# Mutating a minibinder against a HicB family protein

The target was a predicted nuclease of the RNase H fold, HicB family, from Synergistales.

Target sequence: MSRSDRYRYPAILGYDVPTGRYYVLWPDLPGCTTTADTEDQALGNAQEAMSLHLWGMEDDGDPIPPPTPIQHLNLSEYEEDGNKFVVILVEIWMPSFRERMATKQRKEQVNASA

Starting binder sequence: MDELVEKLIKLFEKRNIRNIKEIVRLFEELFDYITEEGLEKKFSEKMRFYYDYFTDDGPILSVYFVRSLVKFLEKQ

Predicted complex (target, then binder):
Amino acid sequence: MSRSDRYRYPAILGYDVPTGRYYVLWPDLPGCTTTADTEDQALGNAQEAMSLHLWGMEDDGDPIPPPTPIQHLNLSEYEEDGNKFVVILVEIWMPSFRERMATKQRKEQVNASA
Amino acid sequence: MDELVEKLIKLFEKRNIRNIKEIVRLFEELFDYITEEGLEKKFSEKMRFYYDYFTDDGPILSVYFVRSLVKFLEKQ
């Protein structure tokens, strides 16, 4: 039940030839996804997407699933479309993300005596 | 809108590259509706953060936004 300061999950970084866009999805985090026009954007978006998703899970009190070991990933379904893809490991540092969220909430006048 | 939200949740349960394209398209429809109706003006800070992460070139998508939106709409 305890939240972690560091999360690391495997992700599928794919490229869709018809649209020319990159896609990132996480086998262990259904409902977390992002797209991008370049590899650099995809990697940056992946960190932000995973941070935001895990932050939401923490905030809602949902159990956070363990990452799937690479030897257990089933990649055949991703090969079916003829798209190129790779497995990447995305690692995030939650205290930085949580601090950004707390700073935005401080703009709302939170009175300790209220 | 309920129909769109239910479709998004079901697609998120599947981990398939093909579904990502449909998820992005449905999110675009959802965001257009939210903007046209001005719903984002009533969002909590949490929902606002999710809403702001969506962009034209690289949307950041989480089912947790959809779940929060369902709760918001139930209070309308």

All structures and binding outcomes here were predicted by computation, and none was measured.

## Variant 1: N16→F

The binder's N16 sat in a loop, only grazing target L25 and D81. With phenylalanine there, the variant ranked worse than the starting design, which remained the baseline.

F16 made just a glancing contact with target D81, and other binder contacts shifted, with I20 trading target Y23 for T35. The large nonpolar ring probably found too little surface to bury itself against.

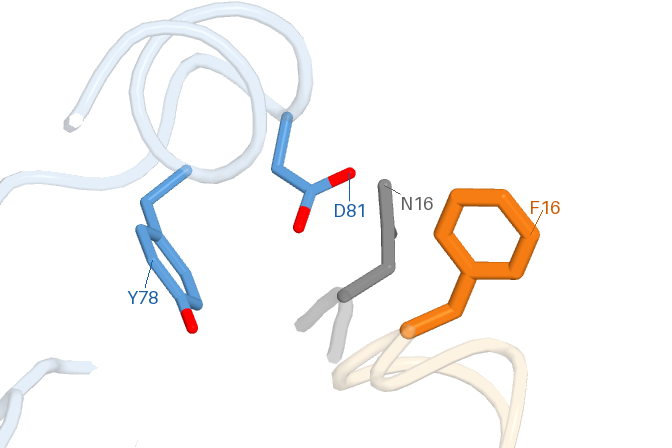
N16→F is shown near target Y78 and D81, with the old side chain gray, the new one orange and target residues blue. Each close-up shows one of several predicted models, with close polar atoms joined by dashes; the text goes by what most predictions agree on, which may be fewer bonds.

## Variant 2: R15→N

In the same binder loop, R15 lay against target P27 and hydrogen-bonded to its backbone. Asparagine scored above the baseline and was carried forward.

N15 hydrogen-bonded to the backbone of target W26 and P27 and rested on P30. Binder I17 also gained contact with target L25, while binder R67 lost its salt bridge to target D62. A short polar side chain seemed to fit this target loop better than a long, flexible arginine.

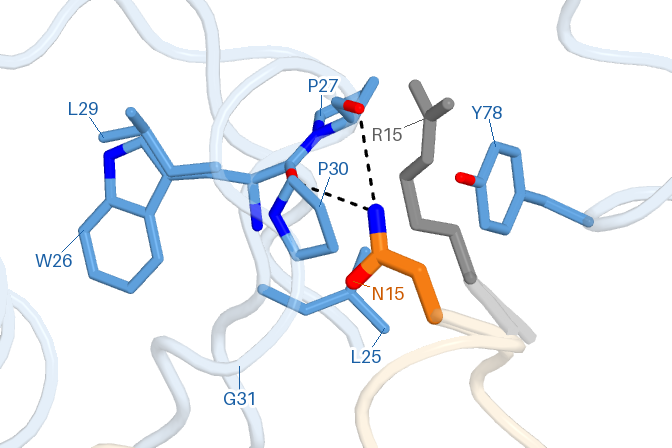
R15→N is shown beside target W26, P27 and P30.

## Variant 3: F49→I

F49, in the binder's third helix, leaned on target M101 and K104 in the baseline. The change to isoleucine was expected to help, and this variant became the new baseline.

I49 kept those partners and also reached target W55, although binder Y53 slipped off target M101. The compact, branched side chain may have settled among these largely nonpolar surfaces more easily than a flat ring.

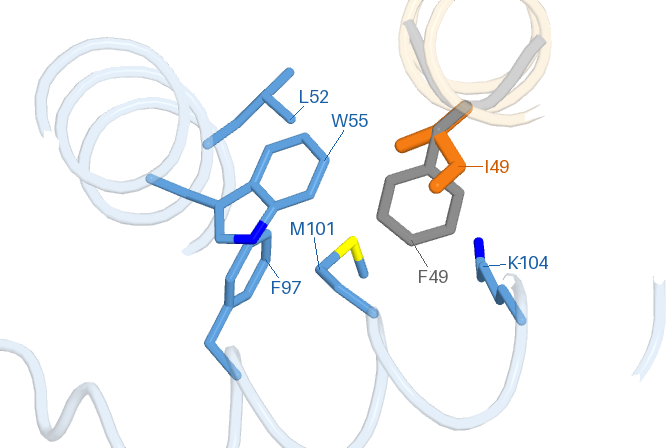
F49→I is shown among target W55, M101 and K104.

## Variant 4: E45→N

One helical turn away, binder E45 touched target Q105 and E108. Asparagine ranked about level with the baseline and was not kept.

N45 stayed against target Q105 and formed a hydrogen bond to its backbone, but no longer touched E108. A new hydrogen bond can be worth little when it merely replaces one to water, which may have been the case here.

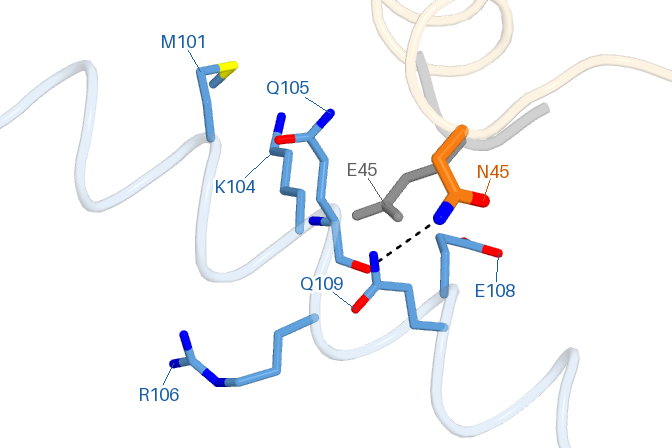
E45→N is shown next to target Q105 and E108.

## Variant 5: N15→D + V63→H

Binder N15 held the backbone of target W26 and P27, while V63, in the binder's fourth helix, sat on target G31 and shared a backbone hydrogen bond with it. Mutating both left the ranking essentially unchanged, so the baseline stood.

D15 lost the asparagine's hydrogen bonds. H63 kept the contacts with target G31 and bonded to the backbone of P30, and binder R67 gained salt bridges to target D60 and D62. Gains may have offset losses, or shortness may have mattered more at position 15 than hydrogen bonding. The pair could not distinguish these explanations.

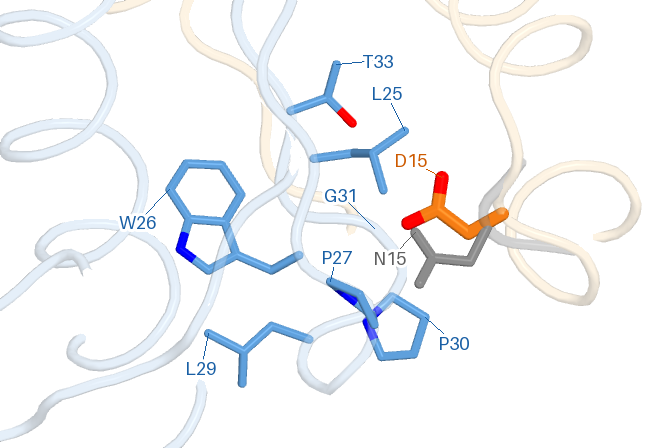
N15→D is shown with target L25, W26, P27 and P30.

## Variant 6: Y64→H

Y64, in the binder's fourth helix, spread across target H53, G56, M57, D60 and D62, and hydrogen-bonded to D62. Histidine was expected neither to help nor to hurt, and tyrosine stayed.

The smaller ring retained only target H53 and G56, while binder N16 gained a hydrogen bond to the backbone of target E77. Covering H53 and G56 with a ring may have been the main job of this position.

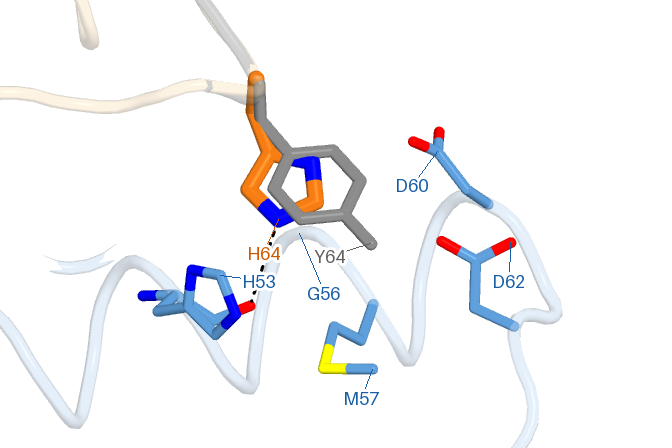
Y64→H is shown against target H53, G56, M57, D60 and D62.

## Variant 7: I20→M + D57→L

I20, in the binder's second helix, nestled against target Y23, L25 and T33, whereas the binder's loop residue D57 only brushed target N45. This variant scored below the baseline and was dropped.

M20 retained only target T33, and L57 still hardly reached target N45. Poorer packing on the target's strands was a plausible cause, but so was replacing a charged loop residue with a nonpolar one. Neither mutation was tried alone.

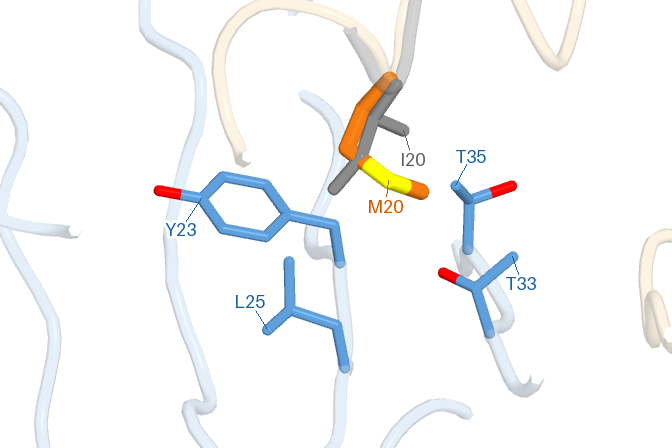
I20→M is shown over target Y23, L25, T33 and T35.

## Variant 8: F54→A + S68→R

Neither F54, in the binder's third helix, nor S68, in its fourth, had a consistent contact with the target. Together the mutations ranked better, and both entered the baseline, joining N15 and I49.

A54 remained out of contact, but R68 formed a salt bridge with target D60, and binder R67 paired with target D60 and D62. Some contacts were lost, including the bridge from binder K46 to target D60. Extra positive charge likely suited this acidic patch, though an indirect contribution from A54 could not be separated out.

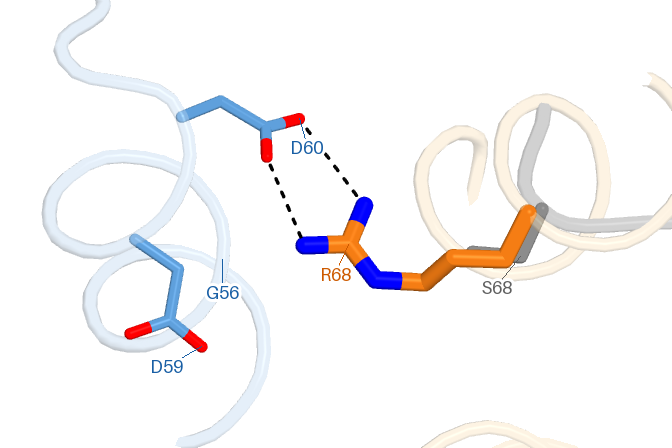
S68→R is shown near target G56, D59 and D60.

## Variant 9: F12→Q + V63→E

F12, in the binder's first helix, and binder V63 both rested on target G31. The double mutation was expected to hurt and was discarded.

Both new residues still touched G31, and Q12 added a backbone hydrogen bond to it, but binder K21 lost its packing against target D16 and Y23. Glycine offers no side chain to pair with, so polar groups may have been poorly accommodated beside it. Either mutation could have been responsible.

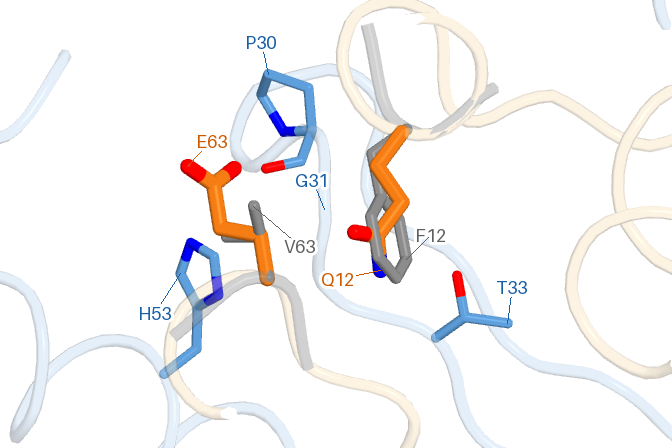
F12→Q + V63→E is shown around target P30, G31, T33 and H53.

## Variant 10: I17→L + E45→A

I17, in the binder's second helix, contacted target Y23, L25 and Y78, and binder E45 now lay along target K104, Q105 and E108. The variant scored on a par with the baseline, which was retained.

L17 shifted onto target D16 while keeping Y23, and A45 still touched target Q105 and E108. Unless opposing effects cancelled, position 17 accepted another aliphatic shape and position 45 had little need of its charge.

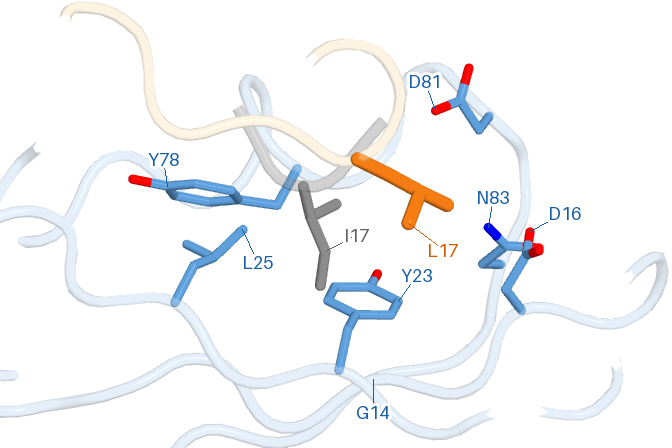
I17→L is shown among target D16, Y23, L25 and Y78.

## Variant 11: F12→M

Here binder F12, which lay against target G31, was mutated alone. Methionine ranked far worse than the baseline, so phenylalanine stayed.

M12 kept touching G31 and gained a backbone hydrogen bond to it. However, binder N15 lost its bond to target P27, and binder K21 stopped packing against target D16 and Y23. The local contacts did not explain so large a drop. The rigid ring may have helped position the binder's first two helices in a way that a flexible chain could not.

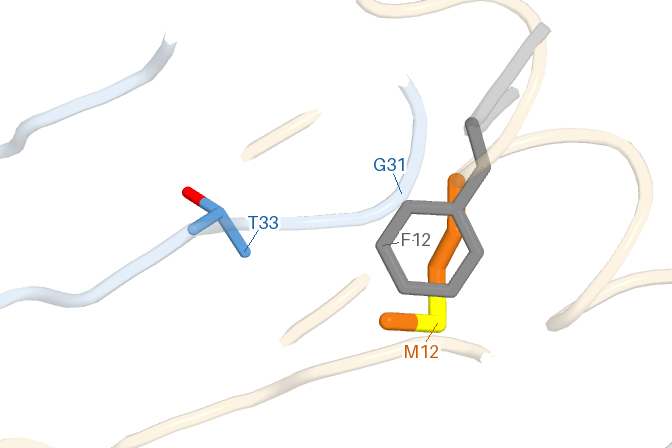
F12→M is shown beside target G31 and T33.

## Variant 12: E45→K

This mutation reversed the charge of binder E45, the neighbor of target K104, Q105 and E108. The ranking hardly moved, and lysine was not adopted.

K45 touched target Q105 and E108 without forming a salt bridge, and binder R67 lost its bridge to target D60. An opposite charge nearby did not guarantee a useful pairing, perhaps because these side chains stayed well solvated.

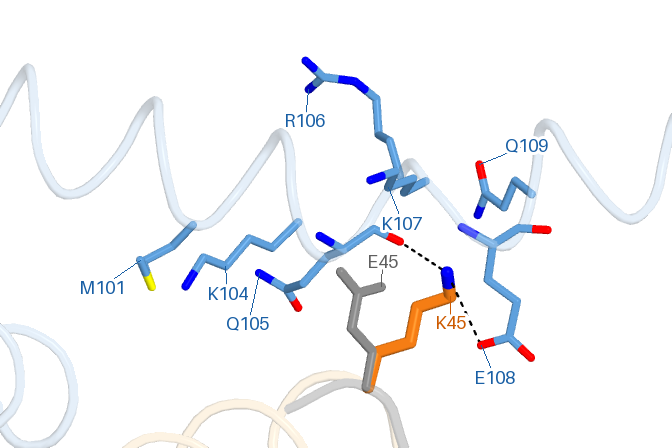
E45→K is shown alongside target K104, Q105 and E108.

## Variant 13: E45→W + Y53→M

Binder E45, beside target K104, Q105 and E108, changed along with Y53 of the same binder helix, which touched target L52 and F97 and hydrogen-bonded to E48. The pair scored about the same as the baseline and was not carried forward.

W45 exchanged target K104 for W55. M53 gave up the hydrogen bond but preserved contact with target L52 and F97. Nonpolar packing therefore looked like the main role of position 53, although the tryptophan could have masked a loss.

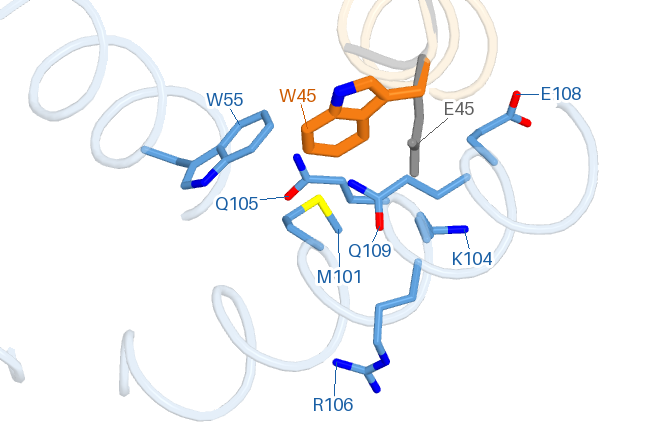
E45→W is shown with target W55, Q105 and E108.

## Variant 14: Y53→N

Binder Y53, with its contacts to target E48, L52 and F97, was next replaced on its own. Asparagine scored below the baseline and was rejected.

N53 reached only target L52, and binder E45 and I49 both came away from target K104. Since the methionine variant had also lacked the bond to target E48, the likelier cause was the loss of nonpolar bulk against F97.

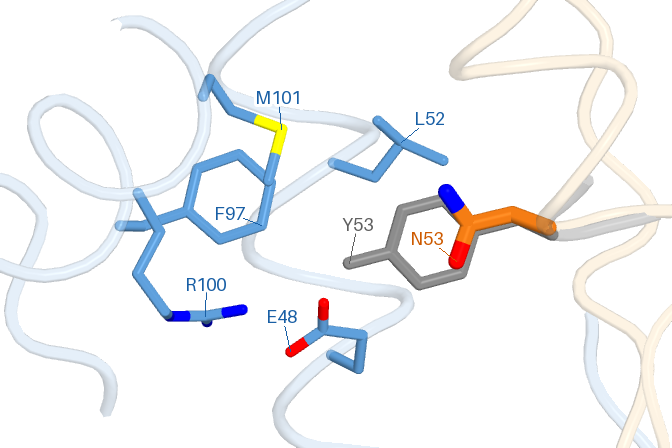
Y53→N is shown facing target E48, L52 and F97.

## Variant 15: Y64→F

This mutation removed the hydroxyl from binder Y64, which hydrogen-bonded to target D62 and covered H53, G56, M57 and D60. No appreciable change in binding was predicted, and the baseline kept tyrosine.

F64 preserved the packing without the hydrogen bond. Taken with the histidine variant, this suggested that a ring was sufficient and the bond to target D62 dispensable.

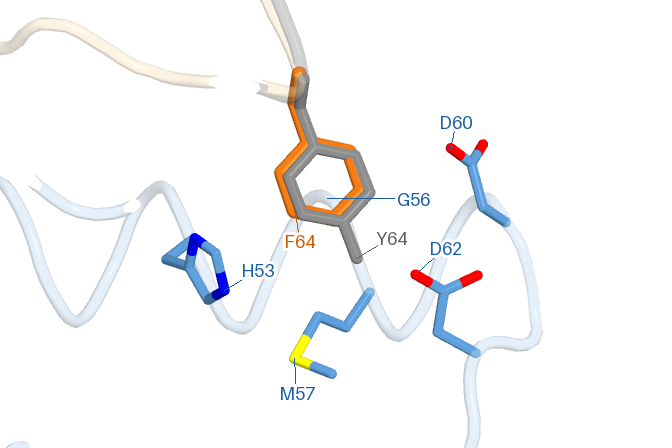
Y64→F is shown over target H53, G56, M57, D60 and D62.

## Variant 16: P59→V

P59, in the loop just before the binder's strand, hydrogen-bonded through its backbone to target T34 and T35. Valine was expected to hurt severely, and proline was retained.

V59 kept those bonds and bonded further to T35, so its own contacts did not account for the drop. Farther away, binder N15 lost its bond to target P27, and binder K21 its packing on target D16 and Y23. Proline restricts backbone rotation and may have held the loop in a shape that aligned the rest of the interface.

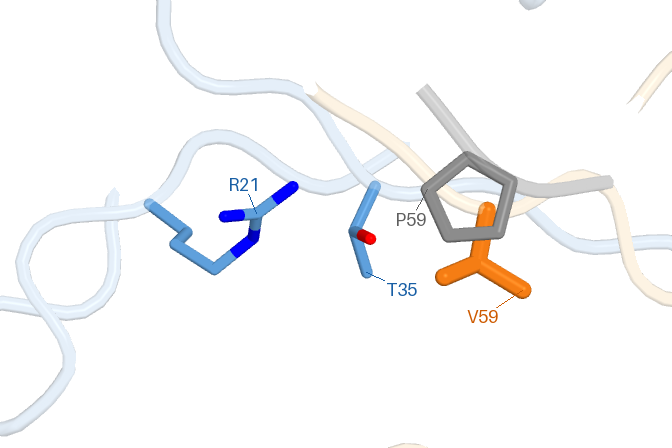
P59→V is shown near target R21 and T35.

## Variant 17: F12→E

Binder F12, resting on target G31, was exchanged for a negatively charged residue. The variant ranked worse, leaving the baseline in place.

E12 touched G31 and made a backbone hydrogen bond with it, while binder K21 again lost its packing against target D16 and Y23. That loss accompanied glutamine, methionine and glutamate alike, which suggested that the ring's shape mattered beyond its hydrophobicity.

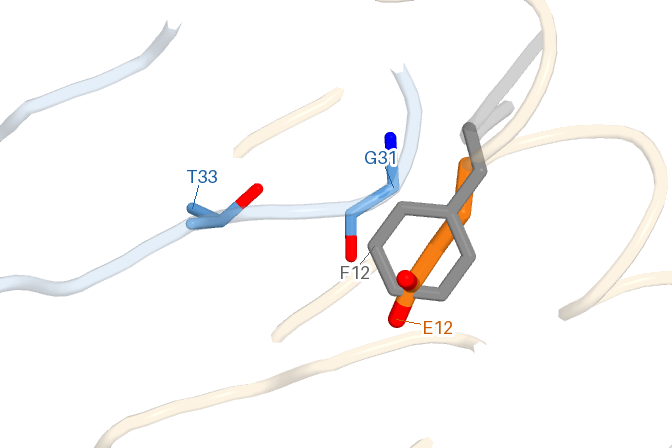
F12→E is shown next to target G31 and T33.

## Variant 18: E45→D

Aspartate shortened binder E45, which ran along target K104, Q105 and E108, without altering its charge. It scored level with the baseline and was not kept.

D45 touched target Q105 and E108, placing its negative charge close to that of E108. Even this carried no evident cost, consistent with a tolerant position at the rim of the interface.

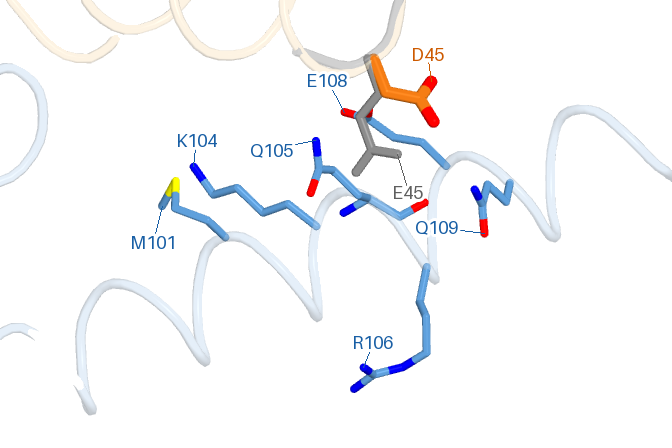
E45→D is shown beside target K104, Q105 and E108.

## The final design: R15→N + F49→I + F54→A + S68→R

The best design overall was variant 8, which included the mutations from variants 2 and 3. It ranked far better than the starting design, and its interface was predicted with confidence.

Final binder sequence: MDELVEKLIKLFEKNNIRNIKEIVRLFEELFDYITEEGLEKKFSEKMRIYYDYATDDGPILSVYFVRRLVKFLEKQ

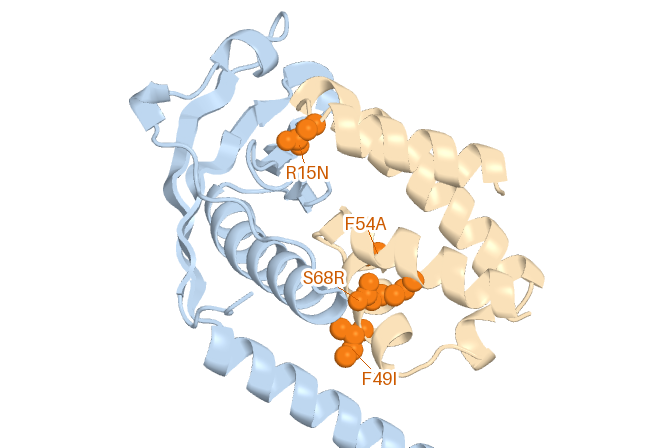
The final complex is shown with the target pale blue, the binder pale orange and the side chains that differ from the start as orange spheres.

## What this target wanted from a binder

At the center, the modelled interface relied on backbone hydrogen bonds from binder P59, L61 and V63 to the target stretch from G31 to T35. The predictions favored keeping proline at binder position 59 and phenylalanine at 12, probably for their shape and rigidity. At binder position 15 they preferred a short asparagine to arginine, against the backbone of target W26 and P27.

On either side, they favored nonpolar packing. Binder I17 and I20 covered target Y23 and L25, isoleucine at binder position 49 met target W55 and M101, and a large side chain at binder position 53 spanned target L52 and F97. The acidic patch at target D60 and D62 appeared to suit arginines at binder positions 67 and 68, although R68 was only tested together with A54. Binder position 64 accepted each ring tried, and position 45 showed no clear preference.

The predictions argued against replacing binder F12 or P59, putting a small polar residue at 53, placing phenylalanine at 16, or combining I20→M + D57→L. An added hydrogen bond was not enough to make a mutation favorable, since several variants gained one and still ranked level or worse.